Biochemist: The target is aspartyl/glutamyl-tRNA amidotransferase subunit B from Actinomycetes.

Target sequence: MSESATLVVEVHVPLTPDTEVAEGESRFPWIESLVEFTTELDEAGDIFVVEEGDVFNDAYVIVITGADESTLTGIANRVANLPGIPTGVFAVVTDSDAEELGQGTTIEIS

Starting minibinder: SDIYSALKRWAEYNYKVLSREGYEMVFVKEERVGNLYLFYYNVYRNGELKLFAKFVGDVEERIIMVEFYDAKTGELVKVERFRVYPLRSLRNQ

Predicted structure:
């Protein structure tokens, strides 16, 4: 039986420390916008969101697949341009055989 | 994300993709065998049965997988799998 690994892109958004969060506000209000954006693409069938979010190396990570590399890295660029997204967004191009986050080719996005 | 939910979303994704290509994915049954969730579908095109799809969610290994079989020959024609990472999301805090 021949199986090939499926292309996966990890979008890493830095969890920049912020000591001046207003009372009642989320520490990272941009996460809602990020999740909404990727969820809409997933529901439309344009991509599959493998993981809705995880914290890894001080970044919020969304794992996406279901499209070619240029499409997936383009989505990472669109994430970086969402309102409130911190600078330092990067993508990791990897595959479904990776055993840990961060294993792959890093592409600086912002 | 729990494995059952991820597997269900992945089956829904496959349903949408296959529909765009003219296929209809029809649910047959769901079962649990040990650490595995199993969803079975028949896949039709123009009313003719073309494929069997078996979705497998492994709770212990945290993997979701789909196998497509040719309905006439029974041969495995495609396998796709992903690791589902443990949720440590800040958005739920």

Structural biologist: All structures and binding effects here are computed, and would need experiments to confirm them.

Biochemist: Would you keep or drop a binder variant with R9E and E80R?

Structural biologist: Drop it; predicted binding suffers badly. R9, in the binder's first helix, lies against target F48 and hydrogen-bonds to the backbone of target V49. E80, in its fifth strand, hydrogen-bonds to target T6. The variant cannot be placed reliably on the target. A glutamate at position 9 may be unwelcome on this acidic surface, but either swap could be responsible.

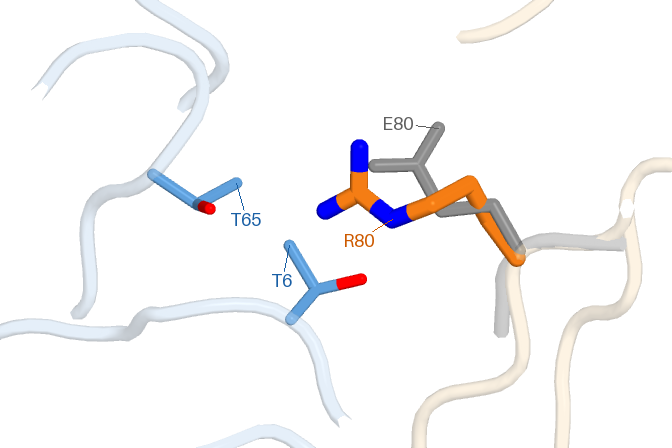
E80R laid onto the earlier pose near target T6 and T65, with the old side chain gray, the new one orange and target residues blue. Throughout, dashed lines are the polar contacts of just the one model drawn; only those that persist from model to model count as bonds in the text.

Biochemist: Does R9W improve complementarity at the interface?

Structural biologist: No, modelled binding worsens, and no dependable bound arrangement emerges. Tryptophan could in principle cover target F48, but it probably cannot reproduce arginine's flexible reach to the backbone of target V49.

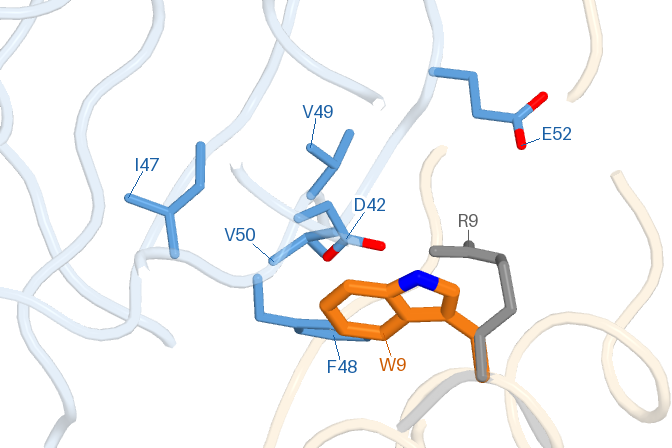
R9W laid onto the earlier pose, near target F48, V49 and V50.

Biochemist: Can you tell me whether Y13S with R88I improves affinity?

Structural biologist: No, predicted affinity drops. Binder Y13, in the first helix, covers target G45, I47 and F48 and bonds to the backbone of G66. Binder R88, in a loop, forms a salt bridge with target D54. Serine gives up the ring and isoleucine the charge, so either loss could matter, though the variant's placement is too uncertain to show new contacts.

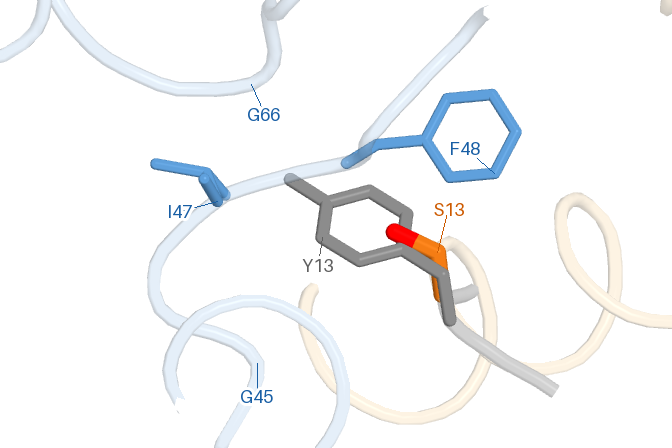
Y13S beside target G45, I47, F48 and G66.

Biochemist: Is the variant with R81K and F82W an upgrade or a downgrade?

Structural biologist: A predicted downgrade, with no trustworthy bound structure. On the binder's fifth strand, R81 pairs with target D97 and bonds through its backbone to target S96, while F82 nestles among target T6, V8, V50, T65 and S96. Tryptophan may be too bulky for that spot, but this variant doesn't separate the two swaps.

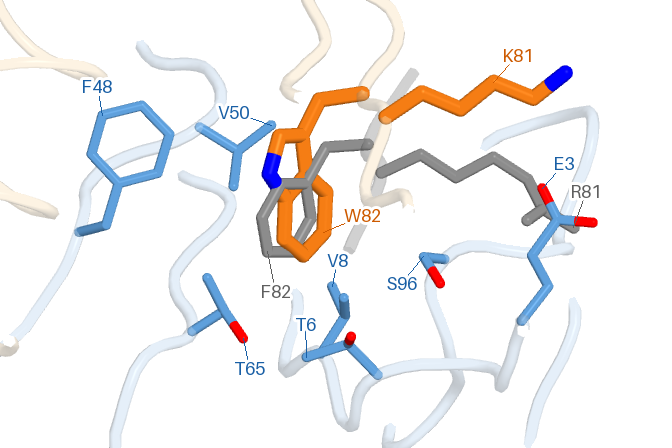
F82W and R81K near target T6, V8, V50, T65 and S96.

Biochemist: Does R9P impair binding?

Structural biologist: Yes, computed binding is impaired, and it is unclear where the binder would sit. Proline cannot donate arginine's hydrogen bond to the backbone of target V49, offers less surface to target F48, and may distort the helix.

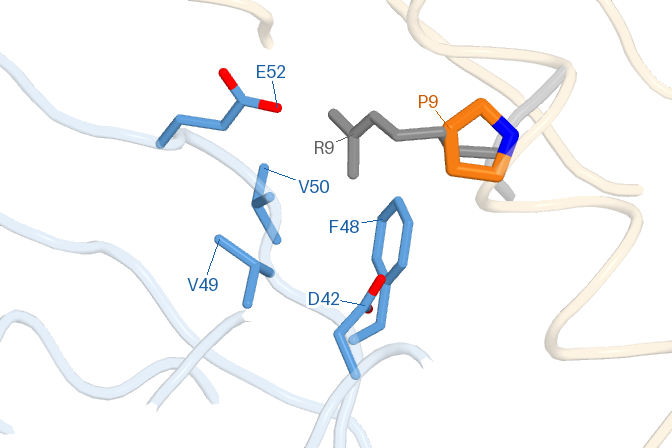
R9P laid onto the earlier pose, near target F48, V49 and V50.

Biochemist: Would you keep V84S or drop it?

Structural biologist: Either way; predicted binding hardly shifts. V84, in the binder's fifth strand, only grazes target V50 and E51. Serine adds a hydrogen bond to E51, and binder L87 now meets that residue too. Perhaps the new bond merely replaces one with water. The starting sequence remains the working design.

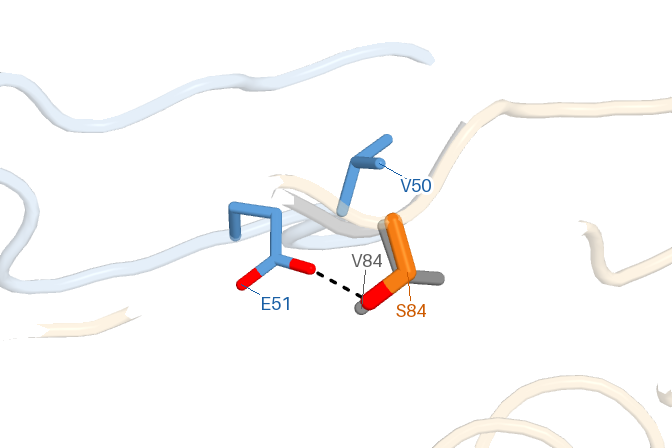
V84S beside target V50 and E51.

Biochemist: Does Y13W improve the fit to the target?

Structural biologist: Yes, modelled binding improves. Tryptophan keeps tyrosine's contacts with target G45, I47 and F48 and spreads onto D42 and G66, while its hydrogen bond goes to the backbone of I47 instead of G66. The broader ring seems to cover this glycine-lined patch better. Elsewhere, binder K16 gains a bond to the backbone of target D42, and binder E80 loses its bond to target T6. Y13W enters the working design.

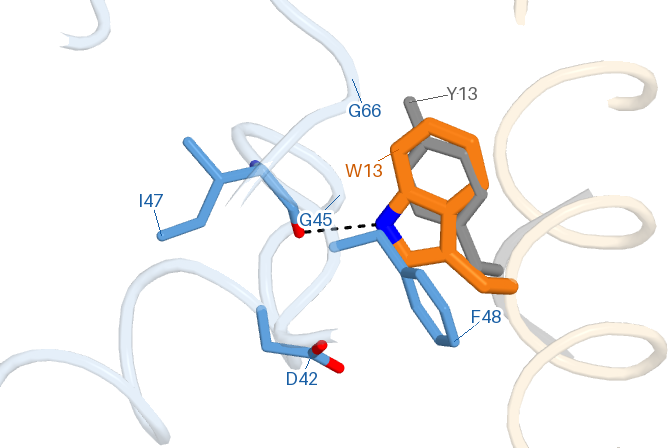
Y13W among target D42, G45, I47, F48 and G66.

Biochemist: Tell me whether R81K together with S89P improves affinity.

Structural biologist: Yes, expected affinity improves, and both swaps carry forward. The binder's backbone at position 81 keeps its bond to target S96 and adds one to target T6. In the binder's loop, S89 only brushes target G53, and proline makes no lasting contact. It might stiffen the loop, but neither swap can take sole credit. Since lysine is acceptable here, F82W looks the likelier problem in the earlier pair.

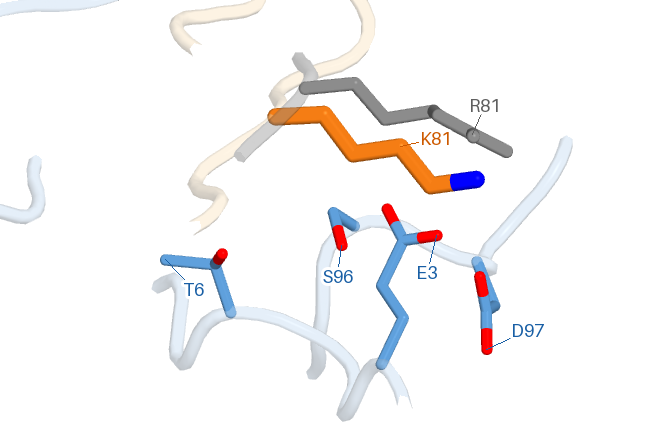
R81K near target T6, S96 and D97.

Biochemist: Is W13R an upgrade or a downgrade?

Structural biologist: A large downgrade in the predictions, leaving no convincing placement on the target. Arginine removes the broad ring that lies across target G45, I47 and F48. Although acidic target residues are close by, positive charge apparently cannot substitute for that flat surface.

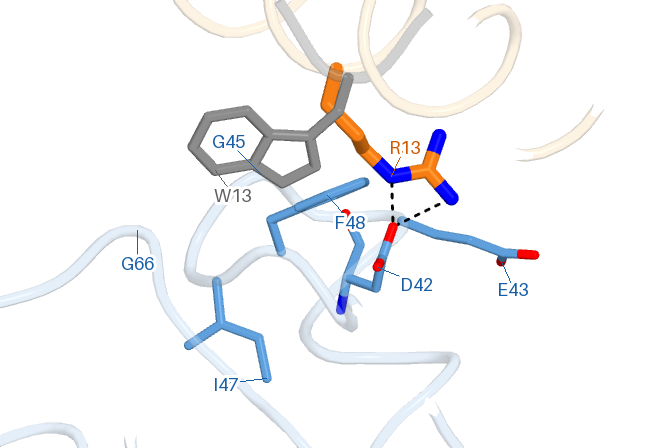
W13R near target D42, E43, I47 and F48.

Biochemist: Does going back with W13Y impair binding?

Structural biologist: Yes, predicted binding is severely impaired. Tyrosine bonds to the backbone of target G66 again, but gives up the packing against D42 and G66 and the bond to I47. Binder S1, K16 and R9 also lose hydrogen bonds to target E51, D42 and V50, respectively. Renewed contacts from binder E80 and F82 to target T6 and S96 don't compensate. Tryptophan may help seat its neighbours, and it stays.

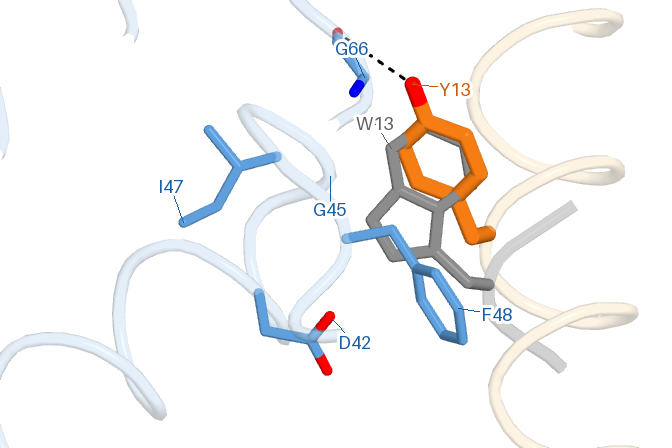
W13Y among target D42, G45, I47, F48 and G66.

Biochemist: Would you keep or drop R83D?

Structural biologist: Drop it; computed binding suffers greatly. R83, in the binder's fifth strand, bonds to the backbone of target A98 and rests against E99. Aspartate scarcely reaches either, and binder R9 and K16 each lose a bond to the target backbone, although binder R88 regains its salt bridge with target D54. Repulsion from this acidic stretch is a plausible cause.

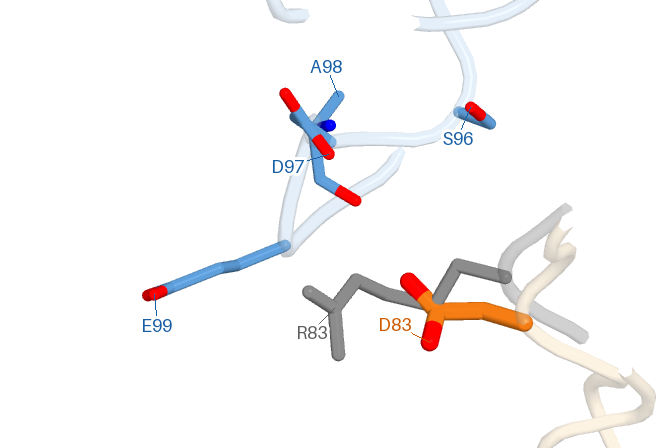
R83D beside target S96, D97, A98 and E99.

Biochemist: Does R20K improve complementarity?

Structural biologist: No, modelled binding is essentially unchanged. R20, in the binder's first helix, bonds to the backbones of target A44 and G45 and forms a salt bridge with D46. Lysine retains only the A44 bond, while binder R88 gains one to the backbone of target V55. The lost contacts may be dispensable or offset by that gain. The working design keeps R20.

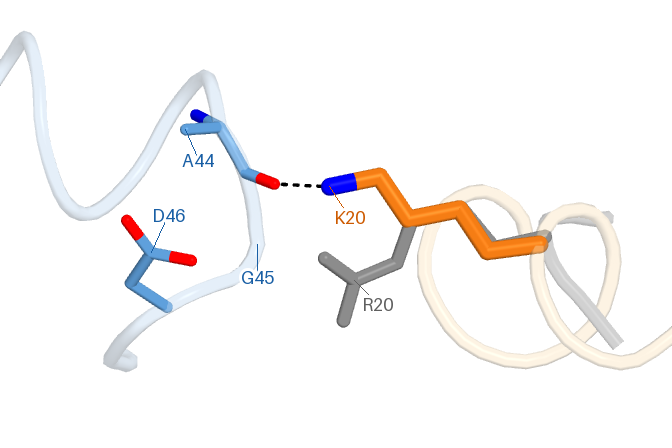
R20K beside target A44, G45 and D46.

Biochemist: Can you say whether R88E raises affinity?

Structural biologist: No, predicted affinity is about steady. In the working design, this binder loop residue makes a backbone-to-backbone hydrogen bond with target V55. Glutamate only skims target D54 and V55, while the backbone of binder Y85 gains a bond to target E51. Charge seems to matter little here, which points toward Y13S as the trouble in its pairing with R88I. R88 stays.

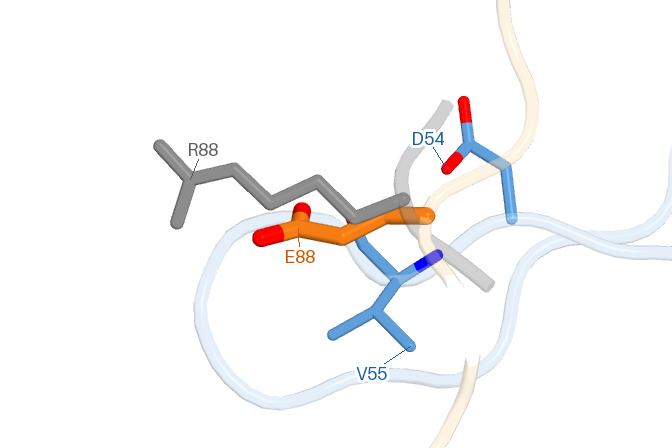
R88E beside target D54 and V55.

Biochemist: For binding, is K16Q an upgrade or a downgrade?

Structural biologist: A steep downgrade, as modelled. From the binder's first helix, K16 bonds to the backbones of target D42 and E43, forms a salt bridge with D42 and leans on E43. Glutamine hardly engages either. Lysine's charged tip probably suits the acidic side chains and exposed carbonyls at the end of this target helix better than a shorter, neutral amide does.

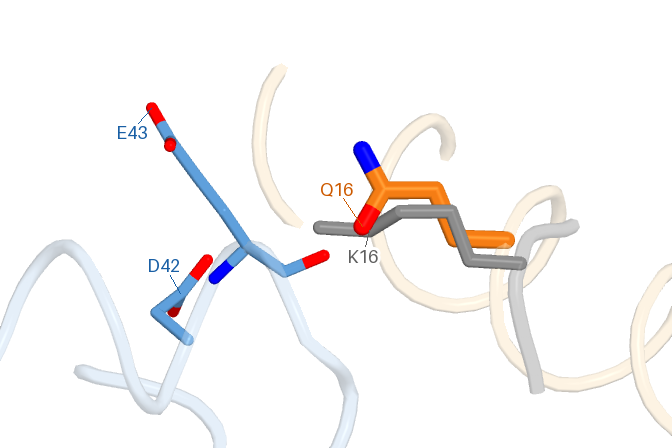
K16Q beside target D42 and E43.

Biochemist: Does R91N impair binding?

Structural biologist: No, it improves predicted binding and joins the working design. Binder loop residue R91 pairs with target E52 in the starting complex, but by now has no stable partner. Asparagine itself only brushes target R27, so its own contacts don't explain the gain. Its binder neighbour N92 acquires a bond to the backbone of target F28, suggesting that the tail settles more comfortably.

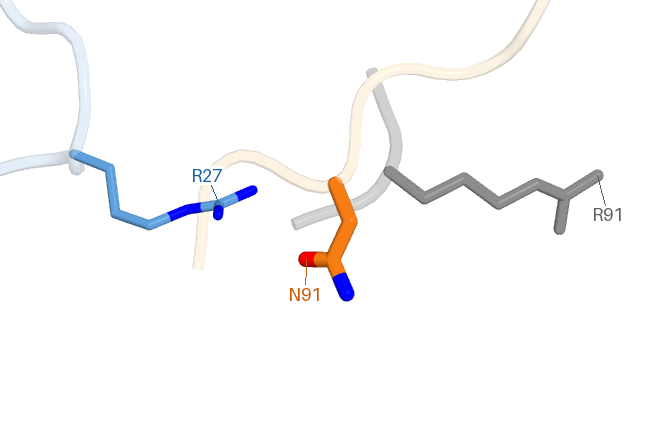
R91N near target R27.

Biochemist: Would you keep the F82L variant or drop it?

Structural biologist: Keep it; computed binding improves. Leucine preserves phenylalanine's contacts with target T6, V50 and T65 and also reaches target F48. Next door, binder R83 gains a bond to the backbone of target S96. A smaller hydrophobic side chain may let the strand fit more closely, consistent with the setback in the variant containing F82W.

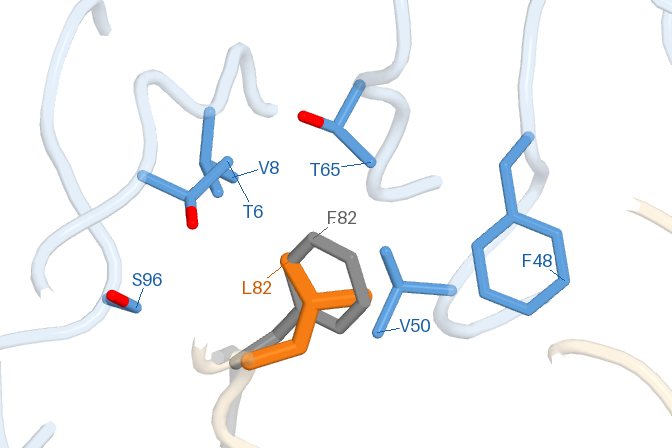
F82L among target T6, F48, V50 and T65.

Biochemist: Do R83K and L87H together improve complementarity?

Structural biologist: No, expected binding is about the same, and neither is adopted. Lysine loses arginine's bonds to the backbones of target S96 and A98 and its contact with E99. In the binder's loop, L87 lies against target E51 and D54, whereas histidine meets G53 and D54 and hydrogen-bonds to D54. The backbone of binder S1 also loses its bond to target E51. Gains and losses may cancel, or retaining positive charge at position 83 may be enough.

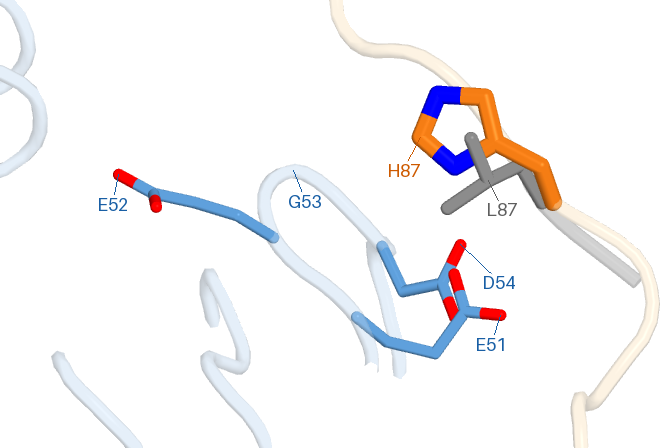
L87H near target E51, G53 and D54.

Biochemist: Which design comes out best overall?

Structural biologist: The one carrying Y13W, R81K, F82L, S89P and R91N. It is predicted to bind far better than the starting design, and its interface is modelled with confidence.

Final sequence: SDIYSALKRWAEWNYKVLSREGYEMVFVKEERVGNLYLFYYNVYRNGELKLFAKFVGDVEERIIMVEFYDAKTGELVKVEKLRVYPLRPLNNQ

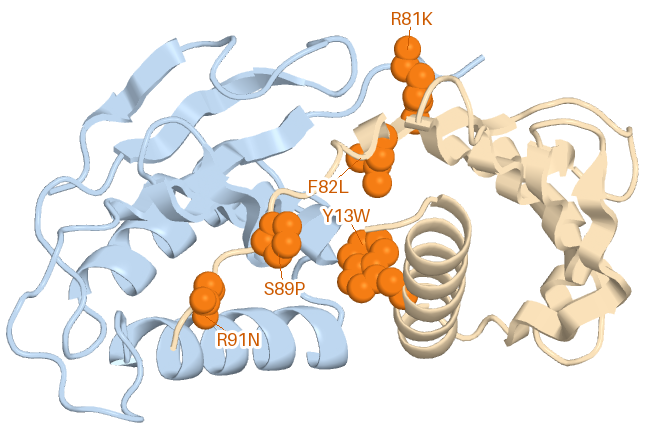
The whole final complex, with the target pale blue, the binder pale orange and side chains that differ from the start as orange spheres.

Biochemist: What does this target want from a binder?

Structural biologist: The predictions favor well-fitted cover around target F48, flanked by positive side chains that reach backbone carbonyls and acidic groups. On the binder's first helix, that means a broad tryptophan ring at 13, arginine at 9 and lysine at 16, with W10 also touching target F48, though it is never varied. On the fifth strand, they favor a compact leucine at 82 and a positive residue at 83, where arginine makes fuller contacts than lysine.

Beyond the strand, binder Y85 and L90 supply further packing, also untested by swaps. Asparagine is preferred to arginine at 91, while K81 and P89 are supported only as a pair. Binder positions 20, 84 and 88 look more forgiving, so a salt bridge or hydrogen bond in a model need not be an important one.

The predictions argue against tryptophan or proline at 9, giving up tryptophan at 13, a neutral amide at 16 and an acid at 83. An acid at 9 and extra bulk at 82 also look risky, though that evidence comes from paired swaps.